The target is a DUF2913 family protein from Citrobacter: MTMQNDYFKFTHTIEILRNNGWQNFLLTPEKWRNLHDKIKVRKGNFIFMDDTRLQECFGAQGEIVKPFCIRVYGDVEFAKLTFIKHHLPVEFVKDISNEFHHFQFLTDK

The starting binder is a nanobody, numbered sequentially along its chain: DVQLVESGGGLVQPGGSLRLSCAASESISSINIMAWYRQGPGEQRELVAVIFRGDSTNYADSVKGRFTISRDNAKNMVYLLMSNLRPEDTAVYYCNRQFGNPWGQGTQVTVSS

Co-folded model of the target and the binder:
């Protein structure tokens, strides 16, 4: 089994979700700020990522160098299990003001 | 939306070399992460190489030491120089910015004697 860094693990997990019908959205900072607790429920499985923040958070060795968050809507349990299976340093927080779960990725030690 | 067109694939013997090219429709100088992926017969698409803003790079272990990713921001090009090619490198190769846009058509690399 090949050792993989956080960047490769994260990318692989996203590809698994895409293969299972998830849609990914890389949002501008403006759209990210405007993606908040008043969004009406939609059918589907969605991951929203802040394009600028995501680009900043991986270092030259593929390690997480700054914490970041993705926002997850839909079959959240499937997404959680998929990230857990790939051993990423992630915490899960339900946003009580909307339907999103926040997957918070922590720095590698 | 940045449109990306891959080229440079072909049939090559084991031990041979190829350079793949990825032409972008817009400036790539501000894009933090550009990447090459590949999908072999009956396999899931896998990440091969990445190049970050500032030109640091990272590679899948299966290609480390044999492949080199680079970018030319002035020409809006990303390259993958592949050397010492092996049959298991046979795949359709795709260029993309990370986590973004739909996949292009890719470029086929076939390593066979």
């Amino acid at each position: 089994m090949t050792m993989q860094n956080d960047y490769f693990k994260f990318t692989h997990t996203i590809e698994i979700l895409r293969n299972n019908g998830w849609q990914n959205f890389l949002l501008t900072p403006e759209k990210w700020r405007n993606l908040h607790d008043k969004i009406k429920v939609r059918k589907g499985n969605f991951i929203f990522m802040d394009d600028t923040r995501l680009q900043e958070c991986f270092g030259a060795q593929g390690e997480i160098v700054k914490p970041f968050c993705i926002r997850v809507y839909g079959d959240v349990e499937f997404a959680k299990l998929t990230f857990i299976k790939h051993h990423l340093p992630v915490e899960f927080v339900k946003d009580i003001s909307n339907e999103f779960h926040h997957f918070q990725f922590l720095t590698d030690k | 939306d940045v449109q990306l067109v891959e080229s440079g694939g072909g049939l090559v013997q084991p031990g041979g070399s190829l350079r793949l090219s990825c032409a972008a429709s817009e400036s790539i100088s501000s894009i933090n992460i550009m990447a090459w992926y590949r999908q072999g017969p009956g396999e899931q698409r896998e990440l091969v190489a990445v190049i970050f803003r500032g030109d640091s790079t990272n590679y899948a272990d299966s290609v480390k030491g044999r492949f080199t990713i680079s970018r030319d921001n002035a020409k809006n090009m990303v390259y993958l120089l592949m050397s010492n090619l092996r049959p298991e490198d046979t795949a359709v190769y795709y260029c993309n910015r990370q986590f973004g846009n739909p996949w292009g058509q890719g470029t086929q690399v076939t390593v066979s004697s």

All structures and binding outcomes here are computed predictions, not laboratory measurements.

## Variant 1: positions 97 and 101

In the binder's CDR3 loop, glutamine goes in place of Arg97, which forms a salt bridge with target Asp51, and threonine in place of Asn101, which grazes target Arg18. There is reason to expect that these edits weaken binding, though with some doubt, and the starting design remains the running best. Thr101 gains a backbone hydrogen bond to Arg18, but neutral Gln97 finds no steady partner. The lost charge pairing may outweigh that gain.

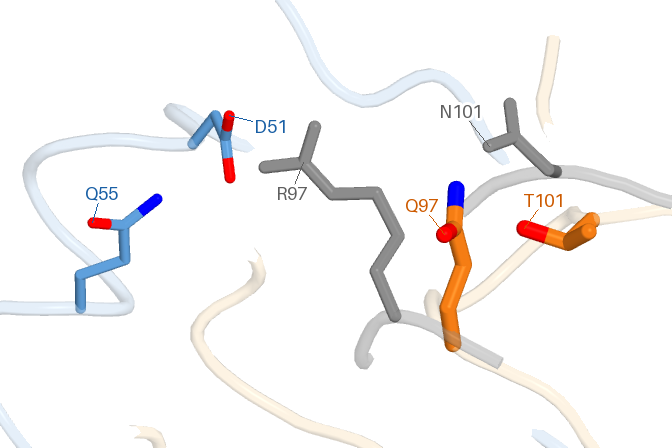
Gln97 and Thr101 with target Asp51 and Gln55, with old side chains gray, new ones orange and target residues blue. The close-ups each come from a single predicted structure, whose polar contacts are dashed; the text counts only contacts that most of the models share.

## Variant 2: positions 59 and 101

The binder takes glutamine in place of Tyr59 in CDR2 and arginine in place of Asn101. The old residues only brush target Phe8 and Arg18, respectively. The complex is predicted to be tighter, and this variant becomes the running best. Gln59 stays peripheral, while Arg101 lies against Arg18. Arginines can stack their flat ends despite their like charges, which might help here, but neither edit is tested alone.

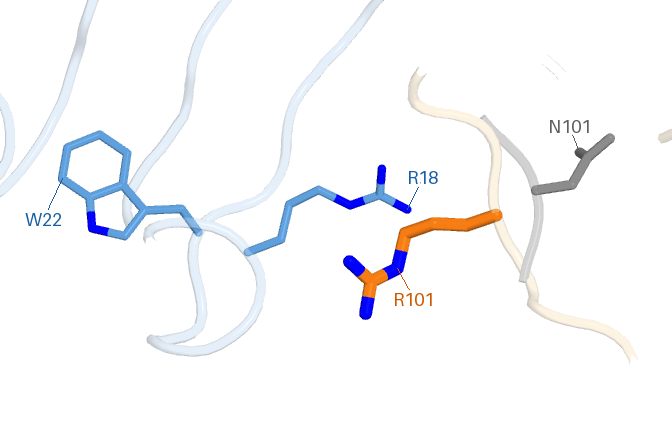
Arginine in place of Asn101 with target Arg18 and Trp22, the old binder overlaid on the new pose.

## Variant 3: position 99

Asparagine goes in place of Phe99 in CDR3. The ring nestles among target Phe10, Thr11, Ile14, Met49 and Leu54, and its backbone hydrogen-bonds to target Asn24. Were the binder to take on this edit, the predicted result would be a large loss of binding. The binder shifts, and Asn99 hydrogen-bonds to target Glu15 and the Thr11 backbone but loses Phe10, Met49 and Leu54. A small polar group seems a poor substitute in this largely hydrophobic pocket.

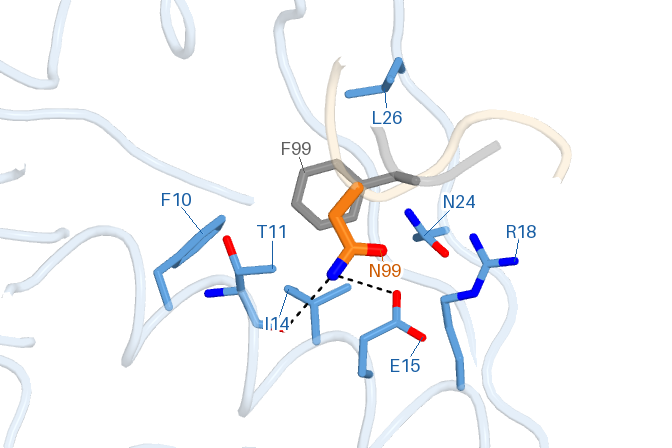
Asparagine in place of Phe99 with target Phe10, Thr11, Ile14, Glu15, Arg18, Asn24 and Leu26.

## Variant 4: positions 52 and 99

Isoleucine goes in place of CDR2's Phe52, which rests on target Tyr7 and Gln55, and aspartate in place of the pocket-filling Phe99. The pair is a large predicted loss for binding. The pose moves, Ile52 keeps Tyr7, and Asp99 leaves the ring's partners for target Leu26. Burying a charge among nonpolar groups is costly, which may explain that retreat, although either edit could contribute to the loss.

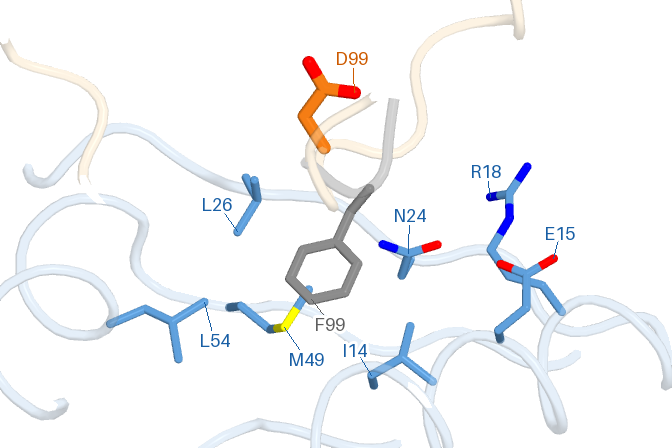
Aspartate in place of Phe99 with target Ile14, Glu15, Arg18, Asn24, Leu26, Met49 and Leu54.

## Variant 5: position 52

Isoleucine in place of Phe52 now comes alone, removing the binder's ring from beside target Tyr7 and Gln55. There is reason to expect much weaker binding. Ile52 merely skims the target loop at Gly59, Ala60 and Gly62, and binder Asn32 loses its hydrogen bond to target Asp51. Hydrophobicity alone appears insufficient: this site probably needs the ring's reach and flat face.

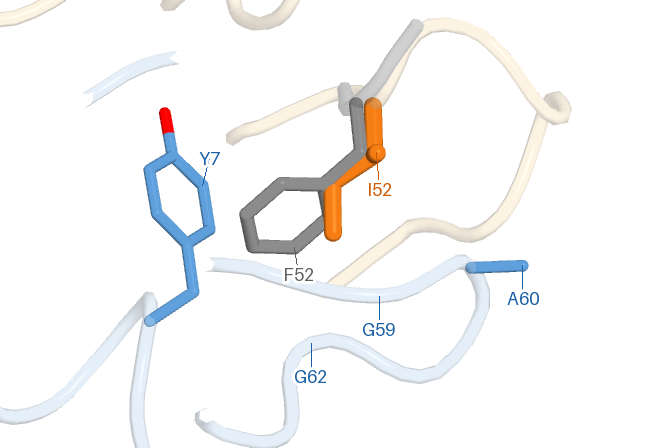
Isoleucine in place of Phe52 with target Tyr7, Gly59, Ala60 and Gly62, the old binder overlaid on the new pose.

## Variant 6: positions 33 and 99

The binder receives tyrosine in place of CDR1's Ile33, which lightly touches target Tyr7, and isoleucine in place of Phe99 in the pocket. This variant is predicted to bind less tightly than the running best. In a shifted pose, Tyr33 meets target Tyr7, Gln55 and Phe58 and hydrogen-bonds to the Leu54 backbone. Ile99, however, falls short of target Met49 and Leu54, so the new contacts may not repay an underfilled pocket.

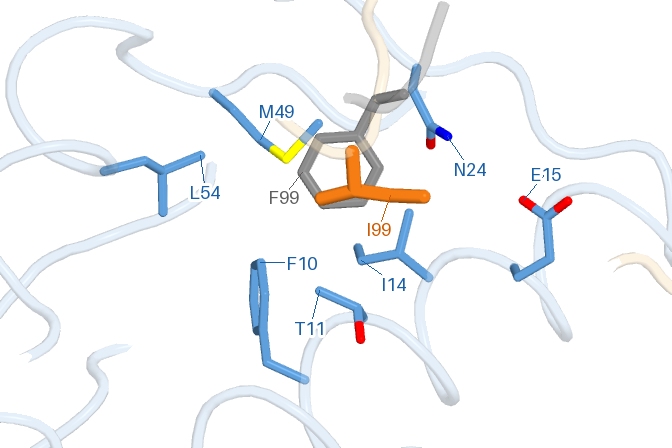
Isoleucine in place of Phe99 with target Phe10, Thr11, Ile14, Glu15, Asn24, Met49 and Leu54.

## Variant 7: positions 31 and 53

Lysine goes in place of CDR1's Ile31, which has no lasting target contact, and serine in place of CDR2's Arg53, which grazes target Gln55. With these edits, the predicted result is improved binding, and both are carried forward. Each new residue only brushes Gln55, so direct contacts do not explain the gain. The effect may be indirect: binder Asn32 switches its hydrogen bond from target Asp51 to Gln55, and binder Arg97 settles against target Leu26.

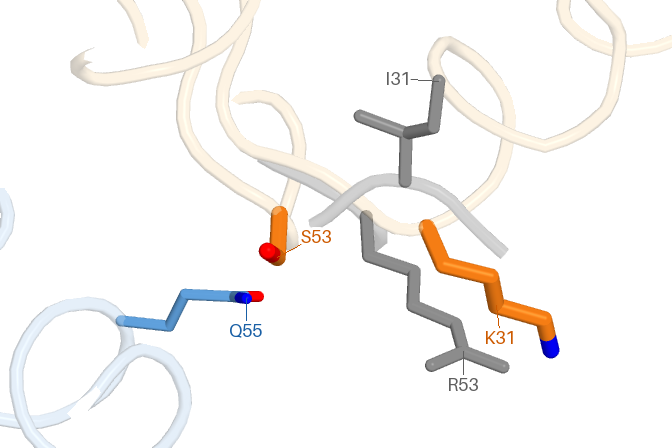
Lys31 and Ser53 with target Gln55.

## Variant 8: position 33

Threonine goes in place of the binder's Ile33, which now leans on target Gln55. The edit is a predicted gain for binding and joins the running best. Thr33 hydrogen-bonds to Gln55 through both its side chain and its backbone. Threonine keeps isoleucine's branched shape but adds a hydroxyl, which likely suits glutamine's polar amide better than hydrocarbon does.

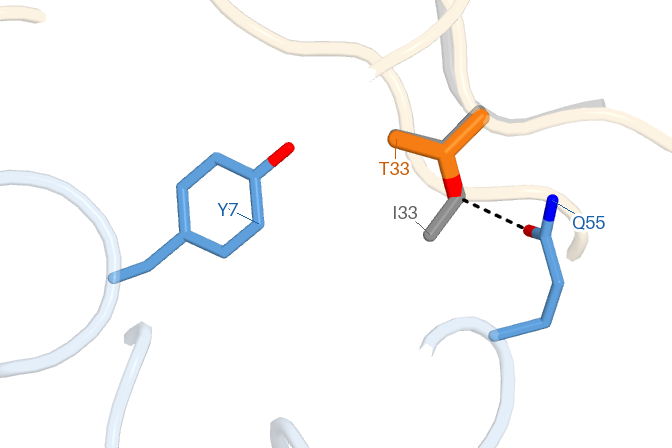
Threonine in place of Ile33 with target Tyr7 and Gln55.

## Variant 9: positions 98 and 99

In CDR3, asparagine goes in place of Gln98, which hydrogen-bonds to target Tyr7, and valine in place of Phe99, whose pocket contacts now include target Leu26. These edits are expected to make binding far weaker. Asn98 turns to target Asp51, Val99 misses Leu26, Met49 and Leu54, and binder Thr33 loses its bonds to target Gln55. Shortening both side chains seems to unsettle the neighboring loop too.

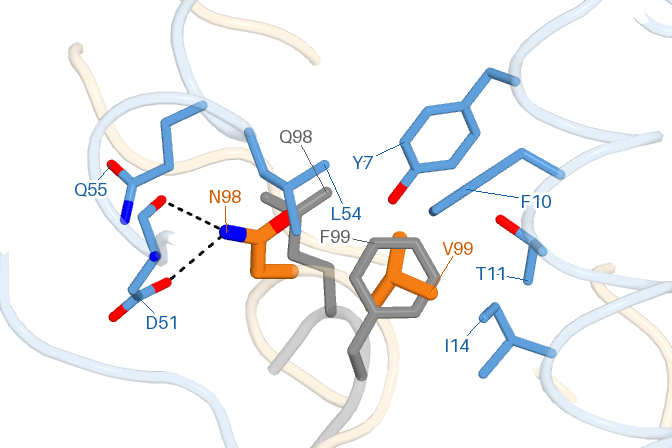
Asn98 and Val99 with target Tyr7, Phe10, Thr11, Ile14, Asp51, Leu54 and Gln55.

## Variant 10: positions 59 and 98

Tyrosine returns in place of the binder's Gln59, at the edge of target Phe8, and asparagine goes in place of Gln98, the partner of target Tyr7. The modelled complex is less tight than that of the running best. Tyr59 remains marginal, and Asn98 only skims target Tyr7, Leu26 and Gln55, without the hydrogen bond. The shorter side chain may position its amide less well, though the tyrosine could also matter.

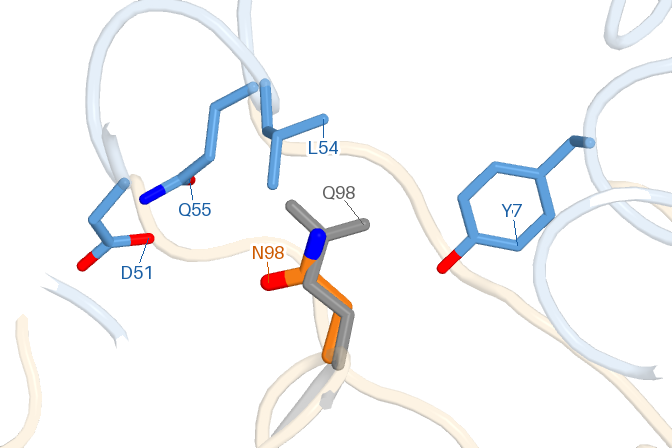
Asparagine in place of Gln98 with target Tyr7, Asp51, Leu54 and Gln55.

## Variant 11: positions 53 and 59

In CDR2, asparagine goes in place of Ser53 and valine in place of Gln59, residues that graze target Gln55 and Phe8, respectively. Were the binder to adopt both, predicted binding would be about the same, so the running best stands. Asn53 still just touches Gln55, and Val59 brushes target Gln4 and Phe8. Both positions probably lie too far out on the rim for these edits to count.

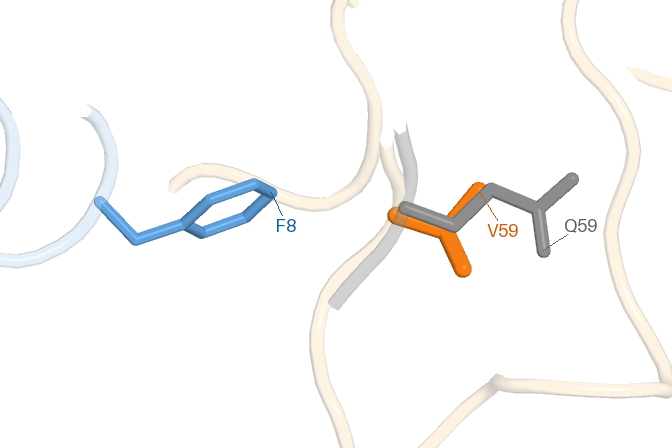
Valine in place of Gln59 with target Phe8.

## Variant 12: positions 32 and 99

The binder takes serine in place of Asn32, which hydrogen-bonds to target Gln55, and valine in place of Phe99 in the pocket. Together they are a large computed loss for binding. Ser32 gives up the hydrogen bond, Val99 holds only target Phe10, Thr11 and Ile14, and binder Gln98 lets go of target Tyr7. Both replacements may simply be too short.

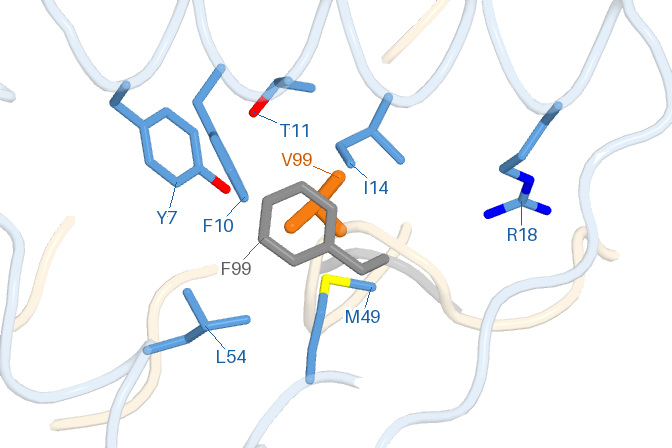
Valine in place of Phe99 with target Tyr7, Phe10, Thr11, Ile14, Arg18, Met49 and Leu54.

## Variant 13: positions 57 and 99

Isoleucine goes in place of CDR2's Thr57, which skims target Ala60, again with valine in place of the deeply seated Phe99. There is reason to expect a steep drop in binding. Ile57 makes no consistent contact, and Val99 retains just target Thr11 and Ile14. Since Thr57 touches so little, the valine is the likelier cause.

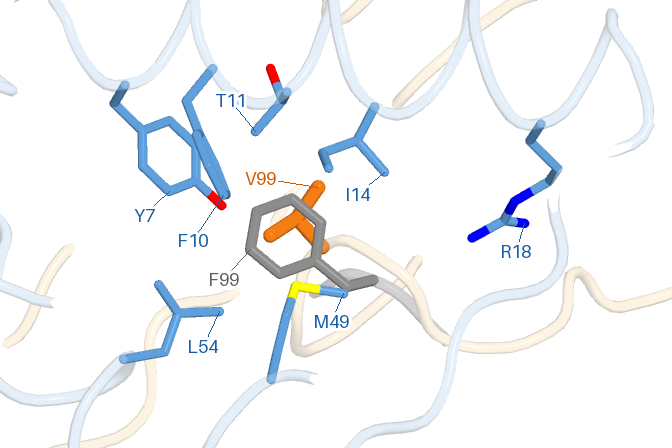
Valine in place of Phe99 with target Tyr7, Phe10, Thr11, Ile14, Arg18, Met49 and Leu54.

## Variant 14: positions 100 and 101

In CDR3, valine goes in place of Gly100, whose backbone hydrogen-bonds to target Arg18, and lysine in place of Arg101, which now bonds to the target's Asn24 backbone. This variant is predicted to bind less tightly than the running best. Both bonds disappear, leaving only light contacts. Valine may restrict a backbone shape that glycine allows, and lysine keeps the charge but lacks arginine's broad hydrogen-bonding end. Their effects cannot be separated.

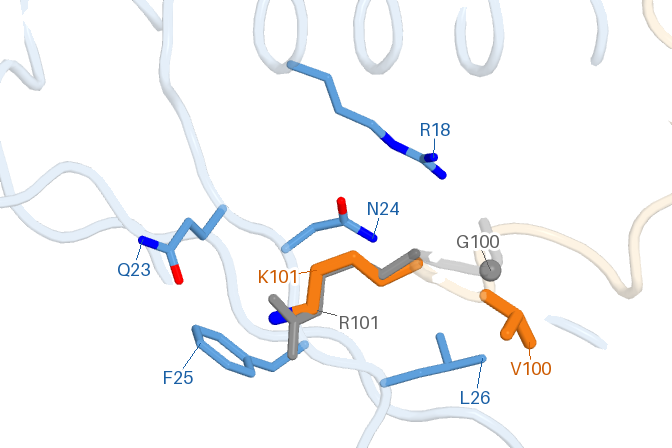
Val100 and Lys101 with target Arg18, Gln23, Asn24, Phe25 and Leu26.

## Variant 15: position 98

Asparagine in place of Gln98 is now the only edit, shortening the binder side chain that hydrogen-bonds to target Tyr7. The predicted result is a loss of binding. Yet Asn98 keeps a hydrogen bond to Tyr7 and also presses against it, so the contacts do not explain the decline. Glutamine's extra carbon may allow a less strained geometry.

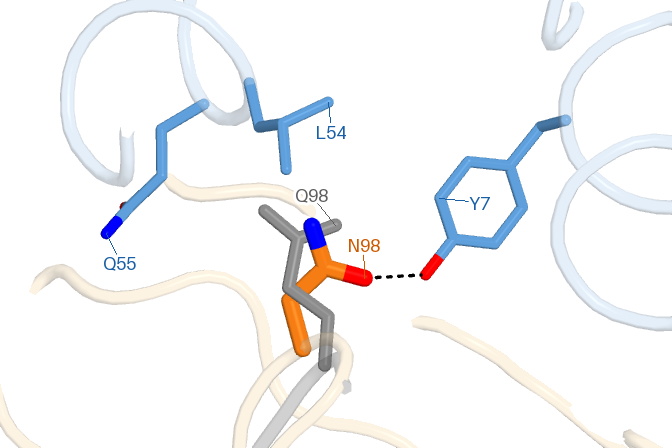
Asparagine in place of Gln98 with target Tyr7, Leu54 and Gln55.

## Variant 16: positions 59 and 99

The binder takes tyrosine in place of Gln59, which brushes target Phe8, and valine in place of Phe99 in the pocket. The combination is a large predicted loss for binding. Tyr59 makes the same faint contact, while Val99 sits on target Thr11 and Ile14 and forms a backbone hydrogen bond to target Arg18. Valine at 99 fares similarly whichever edit accompanies it, which points to the missing ring.

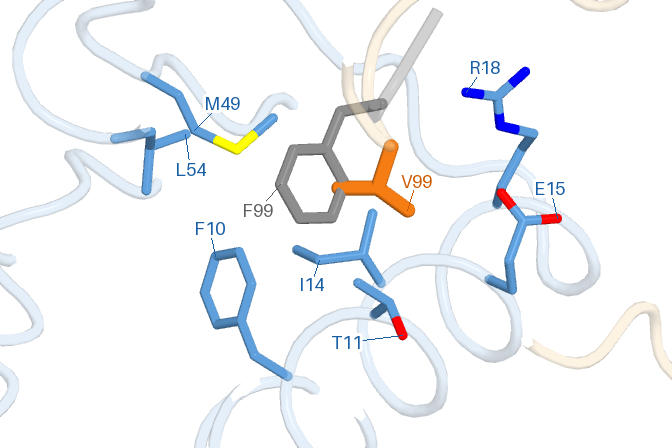
Valine in place of Phe99 with target Phe10, Thr11, Ile14, Glu15, Arg18, Met49 and Leu54.

## Variant 17: position 99

Leucine goes in place of the binder's Phe99, which spans target Phe10, Thr11, Ile14, Leu26, Met49 and Leu54. This edit is expected to make binding much weaker. Leu99 preserves much of the packing but misses Leu26 and Leu54, and binder Arg101 loses its bond to target Asn24. Even a sizeable aliphatic side chain apparently cannot fill the pocket as the ring does.

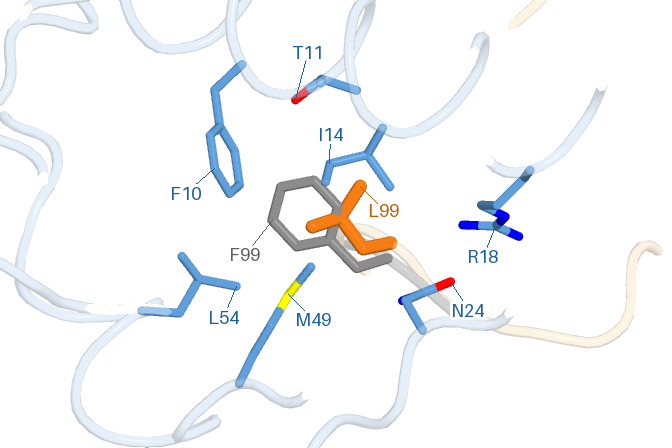
Leucine in place of Phe99 with target Phe10, Thr11, Ile14, Arg18, Asn24, Met49 and Leu54.

## What the predictions favor

The best design overall is variant 8, carrying Lys31, Thr33, Ser53, Gln59 and Arg101. It is predicted to bind far better than the starting design, with a confidently modelled interface.

Its sequence is: DVQLVESGGGLVQPGGSLRLSCAASESISSKNTMAWYRQGPGEQRELVAVIFSGDSTNQADSVKGRFTISRDNAKNMVYLLMSNLRPEDTAVYYCNRQFGRPWGQGTQVTVSS

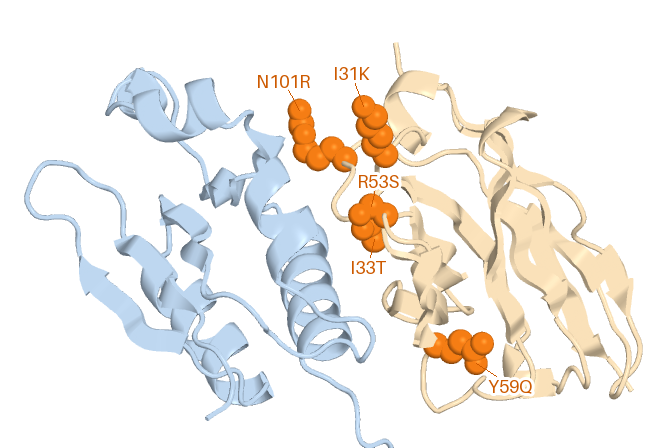
The final complex, with the target pale blue, the binder pale orange and side chains that differ from the start as orange spheres.

The predictions favor aromatic rings at binder positions 99 and 52: Phe99 in the pocket lined by target Phe10, Thr11, Ile14, Leu26, Met49 and Leu54, and Phe52 against target Tyr7. Binder Leu47, Val50 and Ala60, never edited, add nonpolar packing around target Tyr7 and Phe8.

Around this core, the models favor well-placed polar groups: binder Thr33 and Asn32 for target Gln55, and Gln98 for target Tyr7. With less certainty, since they are edited only in pairs, they favor binder Arg97 opposite target Asp51, and Gly100 and Arg101 beside target Arg18 and Asn24. Binder positions 53 and 59 appear more tolerant.

The edits to avoid, on these predictions, are smaller, polar or charged residues at 99, isoleucine at 52, and a shorter amide at 98.